Mutating a minibinder against an acyl-CoA thioesterase

Target, an acyl-CoA thioesterase from Anthocerotibacteraceae: MTTDPIHRLTLPVYPHDTDYGGIVSHRAIVTWLEMARIDFVRSVGLEFAHLVASGFDLPVIELNVRYLRMVPFNAQITLLTQLVEFRAPRLSWSYTVHSEEERILHVTARSDHAIIDRERGKPVRRFPDDLEEHLRPLLVLGGKAD

Starting binder, 73 residues: GLDDIRYQPSRETVEEMEDAADRLLRRHWRLVEAGDDSGPLRIVVRLPEGVRVIFERDPEEGTATLRFIYARS

Modelled complex:
């Protein structure tokens, strides 16, 4: 009984997530994606802030967001997050944003990250041990690995 | 490769990037609601430090894509 790990984060849409006219902003979407990946990583015992304090930078190097349907004002949304690439120095997350208890798909997204050794100023050749230990098990079947 | 990518744009550039993306997405939704498929299907916004926002829309499906590319140093 093997299924790919998926993290679920459920949030209400707040008025501050909307722009003039009640339209959910791109800025709100990006914030939700960040919250989702941080929460996923925390759920398996890793804190990104600790990696940063240990001398690693985790920049986003590309973000791709596809908007399929406007997110309803005052909706409850669920973000589903999966780790789809984990191949040093790169890791990538895939996201979907749903409403109506995952029945309606509004947004799909992918964020690509690189892990940088701050002292060297260059991408890591190997992931830090904490990152490897906690994230390798999350990689979806058929995901890009070393 | 990744050695060429500027990893940490200034706060000002990030804010400008997000403002541009919000304006593009808002425009998209207004056009979809109005049933208006006029205007460019692809817009590239070039920002300081080589950052780019690429906006693409499909008026027939009513969908849009925002792609953010962080530039080489």
């Amino acid at each position: 009984m093997t299924t790919d790990p998926i993290h679920r984060l459920t949030l209400p849409v707040y008025p501050h997530d909307t722009d003039y006219g009640g339209i959910v902003s791109h800025r709100a979407i990006v914030t939700w994606l960040e919250m989702a990946r941080i929460d996923f990583v925390r759920s398996v015992g890793l804190e990104f802030a600790h990696l940063v304090a240990s001398g690693f930078d985790l920049p986003v190097i590309e973000l791709n967001v596809r908007y399929l349907r406007m997110v309803p004002f005052n909706a409850q949304i669920t973000l589903l997050t999966q780790l789809v690439e984990f191949r040093a120095p790169r890791l990538s997350w895939s996201y979907t944003v749903h409403s109506e208890e995952e029945r309606i798909l509004h947004v799909t997204a992918r964020s690509d990250h690189a892990i940088i050794d701050r002292e060297r100023g260059k991408p890591v050749r190997r992931f830090p041990d904490d990152l490897e230990e906690h994230l390798r098990p999350l990689l979806v079947l058929g995901g890009k690995a070393d | 490769g990744l050695d060429d990518i500027r990893y940490q744009p200034s706060r000002e550039t990030v804010e400008e990037m997000e403002d541009a993306a919000d304006r593009l997405l808002r425009r998209h939704w207004r056009l979809v609601e109005a049933g208006d498929d006029s205007g460019p299907l692809r817009i590239v916004v070039r920002l300081p430090e080589g950052v780019r926002v690429i906006f693409e829309r499909d008026p027939e499906e009513g969908t849009a894509t925002l792609r953010f590319i962080y530039a080489r140093s």

The site combined an exposed target strand, running from I61 to Y67, with a helix bearing H26 and R27 and the neighbouring loops. The binder's third strand paired with the target strand through backbone hydrogen bonds, while its first helix lay against target H26 and R27.

All structures and binding outcomes here were computational predictions, and none was measured. Each step mutated the running best, initially the starting binder. Residues belong to the binder unless labelled as the target's.

1. E61Q+L66D changed a loop residue with no stable target contact and a strand leucine that packed against target H26 and Y67 and made a backbone hydrogen bond to target V65. The pair scored far below the starting binder. Neither new residue held a contact, the pose shifted, and L41 replaced A64 as the backbone partner of target Y67. A charge in a hydrophobic position probably disrupted the strand pairing, although L66D was not tested alone.

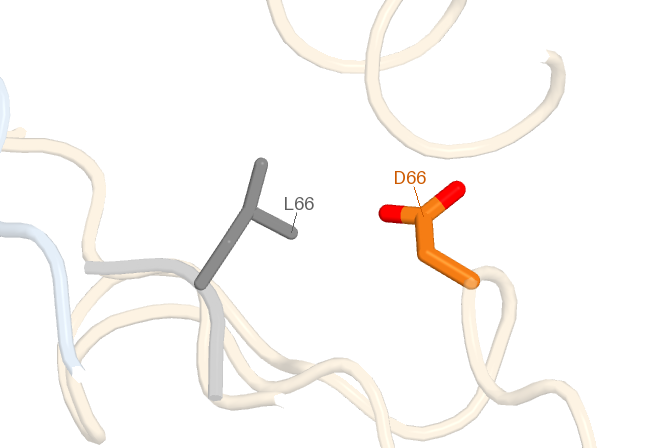
L66D, with the old binder overlaid on the new pose and no target residue near enough to draw; close-ups show old side chains gray, new ones orange and target residues blue. Each close-up shows one of several predicted models, with close polar atoms joined by dashes; the text counts only contacts that most of the models share.

2. E18L+I69L replaced a helix glutamate salt-bridged to target R27 and a strand isoleucine that grazed target I61. This design came out ahead in the prediction and became the running best. L18 packed against target R27, and L69 against target E62. Charged side chains have hydrocarbon stems, and covering these may have outweighed the lost salt bridge, though the gain could have come from either mutation.

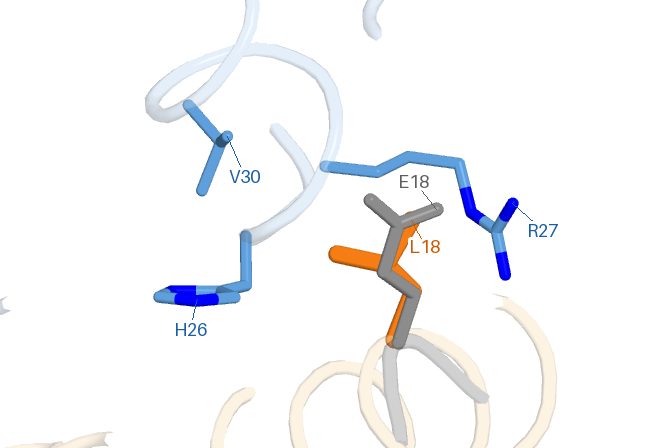
E18L beside target H26, R27 and V30.

3. E15Y+E33W altered two helix glutamates, the first salt-bridged to target R27 and the second resting on target M70. The result scored far below the running best. Y15 found no lasting partner, while W33 touched target R69 as well as M70. The lost charge pair or the bulky tryptophan could have been responsible.

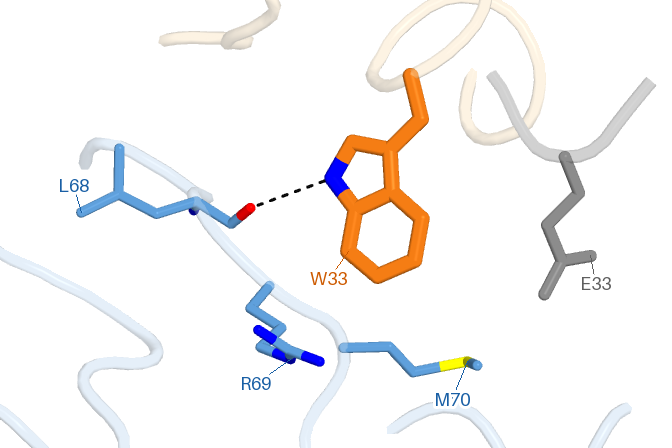
E33W near target L68, R69 and M70, with the old binder overlaid on the new pose.

4. E33Y+F68Y changed the same contact with target M70, along with a strand phenylalanine that met target L63 through both side chain and backbone. In the prediction, the pair came out far behind. Y33 reached target R69 and M70, and Y68 kept its hold on target L63 while adding packing and a hydrogen bond with target H26. These extra contacts did not explain the drop, though an aromatic at position 33 was a feature shared with step 3.

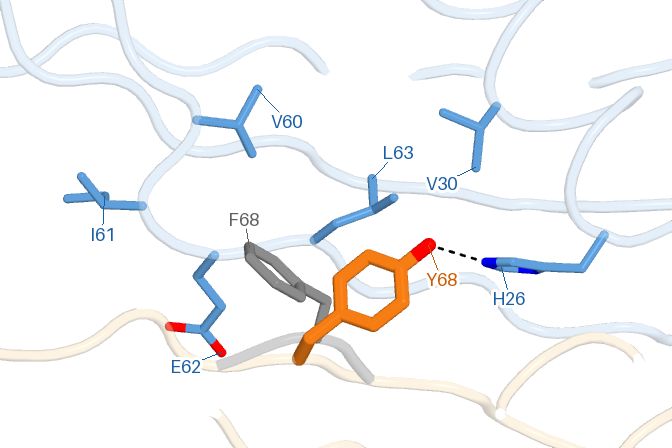
F68Y among target H26, V30 and V60 to L63.

5. L2I reshaped a loop residue near the N-terminus that lay against target P89 and R90. It scored about level with the running best and was not kept. I2 retained both contacts and added target I61 and A114, so touching more residues brought no predicted benefit here.

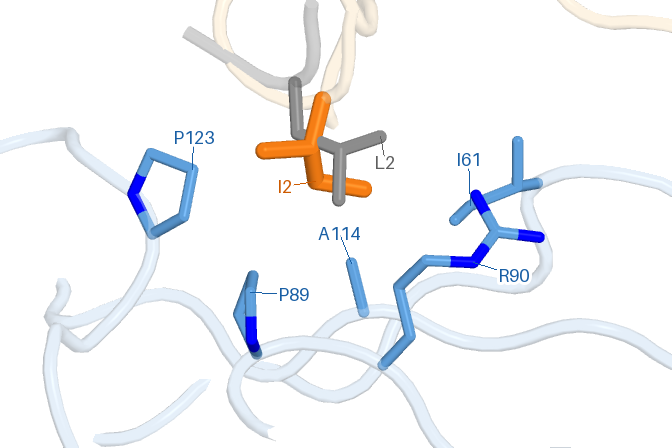
L2I with target I61, P89, R90, A114 and P123.

6. T63S+A64P altered adjacent strand residues: T63 packed against target L68, and A64 made a backbone hydrogen bond to target Y67. The variant came out behind in the prediction. Both interactions survived, and P64 also packed against target Y67. Proline restricts the backbone and serine favors strands less than threonine does, so the strand itself may have suffered.

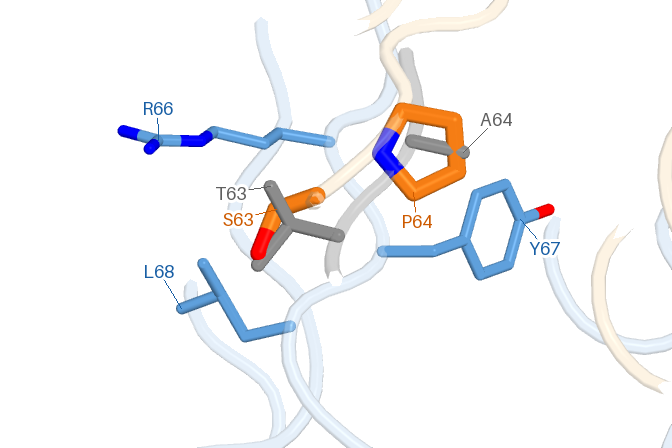
T63S+A64P alongside target R66, Y67 and L68.

7. L18A trimmed the helix leucine that had rested against target R27 since step 2. On its own, this mutation scored below the running best. A18 still touched the arginine, but a methyl group covers less surface. That suggested the leucine's larger nonpolar side chain was useful.

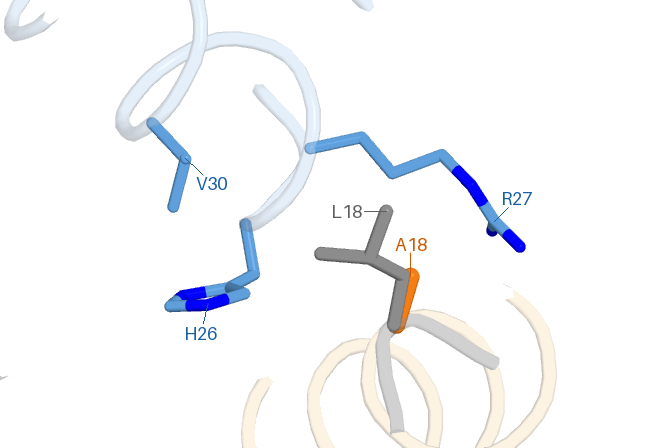
L18A beside target H26, R27 and V30.

8. D19W+L69E replaced a helix aspartate salt-bridged to target R27 and the strand leucine covering target E62. The prediction put this pair behind. W19 only brushed target R27, and E69 placed a negative charge near target E62. R67 lost its salt bridge to that glutamate, and Y70 lost its backbone hydrogen bond to target I61. Lost attraction and new repulsion plausibly both contributed.

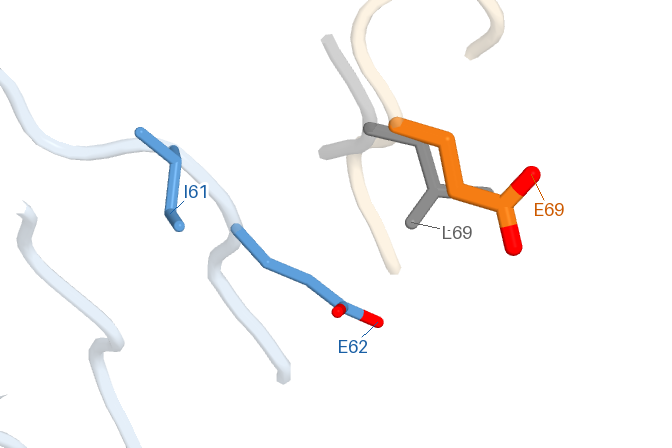
L69E next to target I61 and E62.

9. D3F+G62I enlarged a loop residue with no regular target contact and a strand glycine that skimmed target Y67 and L68. It scored below the running best. F3 found no partner, I62 hardly reached target Y67, and the pose moved, bringing I5 against target D57. The added hydrophobic bulk apparently had nowhere useful to pack.

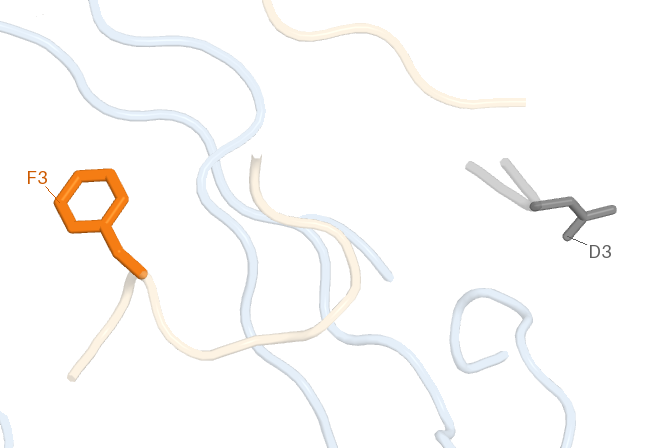
D3F, with the old binder overlaid on the new pose and no target residue within drawing range.

10. L2Y+L66H changed the loop leucine against target P89 and R90 and the strand leucine against target H26 and Y67. Together they came out behind in the prediction. Y2 packed more widely and hydrogen-bonded to target R90, while H66 kept the leucine's contacts and added a hydrogen bond to target Y67. Elsewhere, Q8 left target P59. Burying polar groups costs them their bonds to water, which the new bonds may not have repaid.

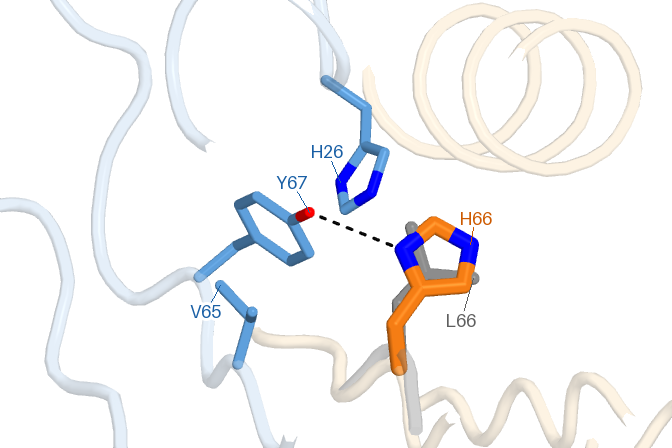
L66H with target H26, V65 and Y67.

11. W29M+A64E replaced a helix tryptophan spanning target I23, Y67, R69 and M70, and the strand alanine whose backbone paired with target Y67. This variant scored far below the running best. Its placement on the target was too uncertain for contacts to be read. Losing the broad ring or adding a charge at the paired strand could each have unsettled the interface.

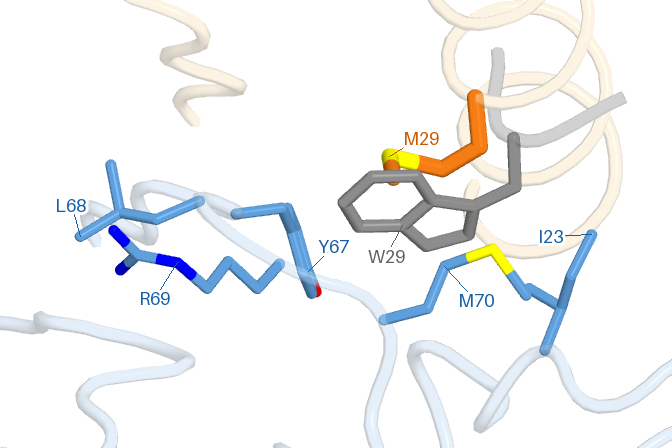
W29M with target I23 and Y67 to M70.

12. L2V shortened the loop side chain touching target P89 and R90. The prediction was essentially unchanged, and the leucine stayed. V2 made no persistent contact, which suggested that this part of the interface contributed little.

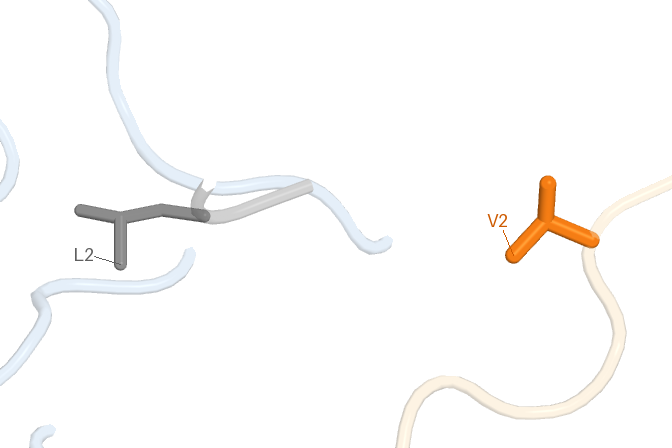
L2V, with the old binder overlaid on the new pose and no target residue close enough to show.

13. F68V reduced the strand phenylalanine that packed against target L63 and hydrogen-bonded to its backbone. It scored above the running best and took its place. V68 kept the backbone bond but gave up the packing, so the contacts alone did not account for the gain. Valine suits strands well, and removing the ring may have eased crowding, a reading consistent with the tyrosine variant in step 4.

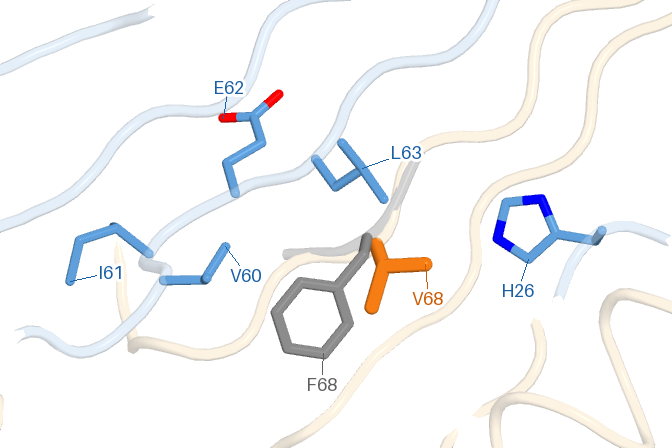
F68V among target H26 and V60 to L63.

14. A21F enlarged a helix alanine that sat against target H26. This single mutation came out far behind in the prediction. F21 touched the same histidine and gained no other partner. The space probably suited a methyl group and could not comfortably hold a ring.

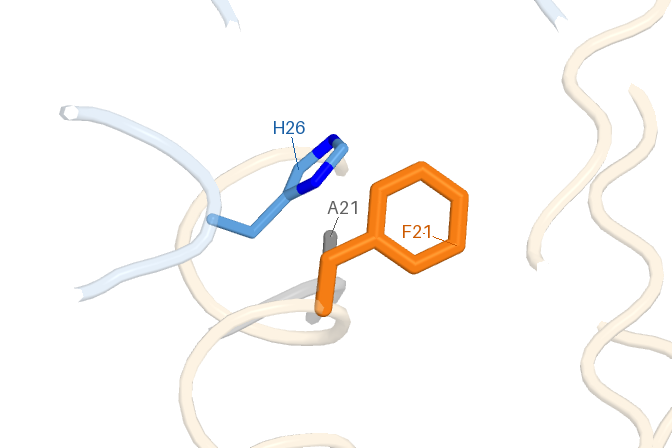
A21F against target H26.

15. L2M+I5L changed two loop residues: L2, which in the current running best touched target I61, P89, R90 and A114, and I5, which packed against target I61. The pair roughly tied with that design and was not adopted. M2 held no contact, I5's replacement just grazed target G121, and R30 left target I23. These contacts appeared dispensable.

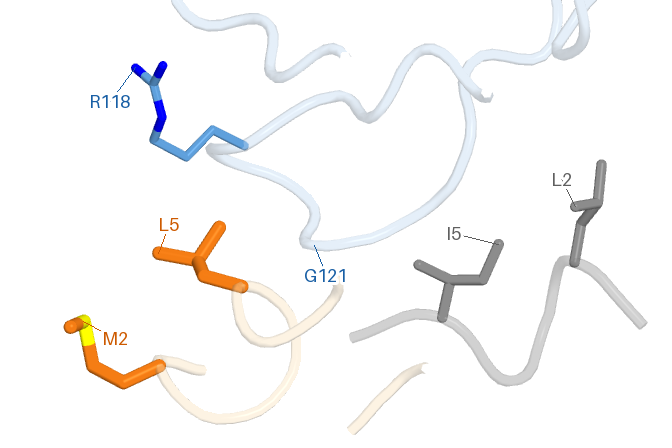
L2M+I5L near target R118 and G121, with the old binder overlaid on the new pose.

16. L2K put a positive charge in place of the loop leucine lying on target I61, P89, R90 and A114. It scored about the same as the running best, which was retained. K2 had no stable contact, and R30 again left target I23. Tolerance of even a charge supported the view that position 2 was peripheral.

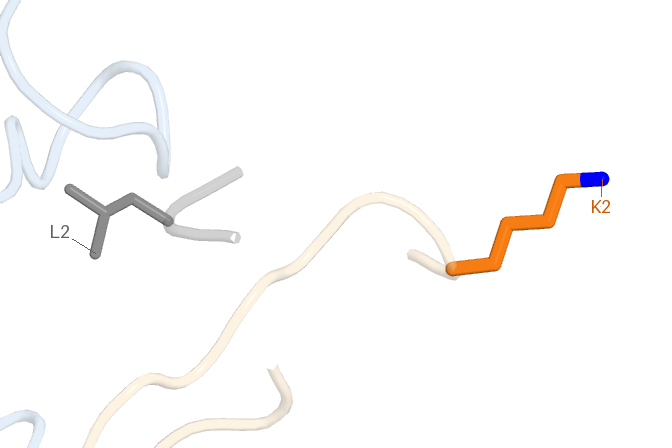
L2K, with the old binder overlaid on the new pose and no target residue near enough to appear.

The best design overall came from step 13 and carried E18L+I69L+F68V. It scored above the starting binder, and its interface was predicted with confidence.

Final binder: GLDDIRYQPSRETVEEMLDAADRLLRRHWRLVEAGDDSGPLRIVVRLPEGVRVIFERDPEEGTATLRVLYARS

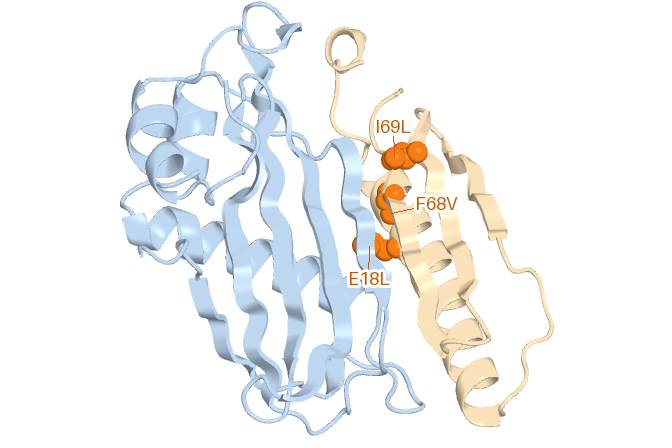
The whole final complex, with the target pale blue, the binder pale orange and the side chains that differ from the start as orange spheres.

The predictions favored a binder whose strand paired with the target's, with the backbones of A64, L66, V68 and Y70 bonded to target Y67, V65, L63 and I61, respectively. Valine was preferred to phenylalanine at 68. Leucines at 66 and 69 supplied nonpolar cover for target H26 and E62, and R67 paired with the latter's charge.

On the helix, the favored arrangement was a small residue at 21 against target H26 and a leucine at 18 against target R27, with acidic E15, D19 and D22 around that arginine. W29 covered the target patch of I23, Y67, R69 and M70. Position 2 accepted varied side chains without predicted gain.

The clearest things to avoid were a bulky ring at 21 and trimming 18 to alanine. With less certainty, because these mutations came in pairs, the predictions also disfavored polar residues at 66, an acid at 69, proline or glutamate at 64, aromatics at 33, and the loss of W29 or of the acids at 15 and 19.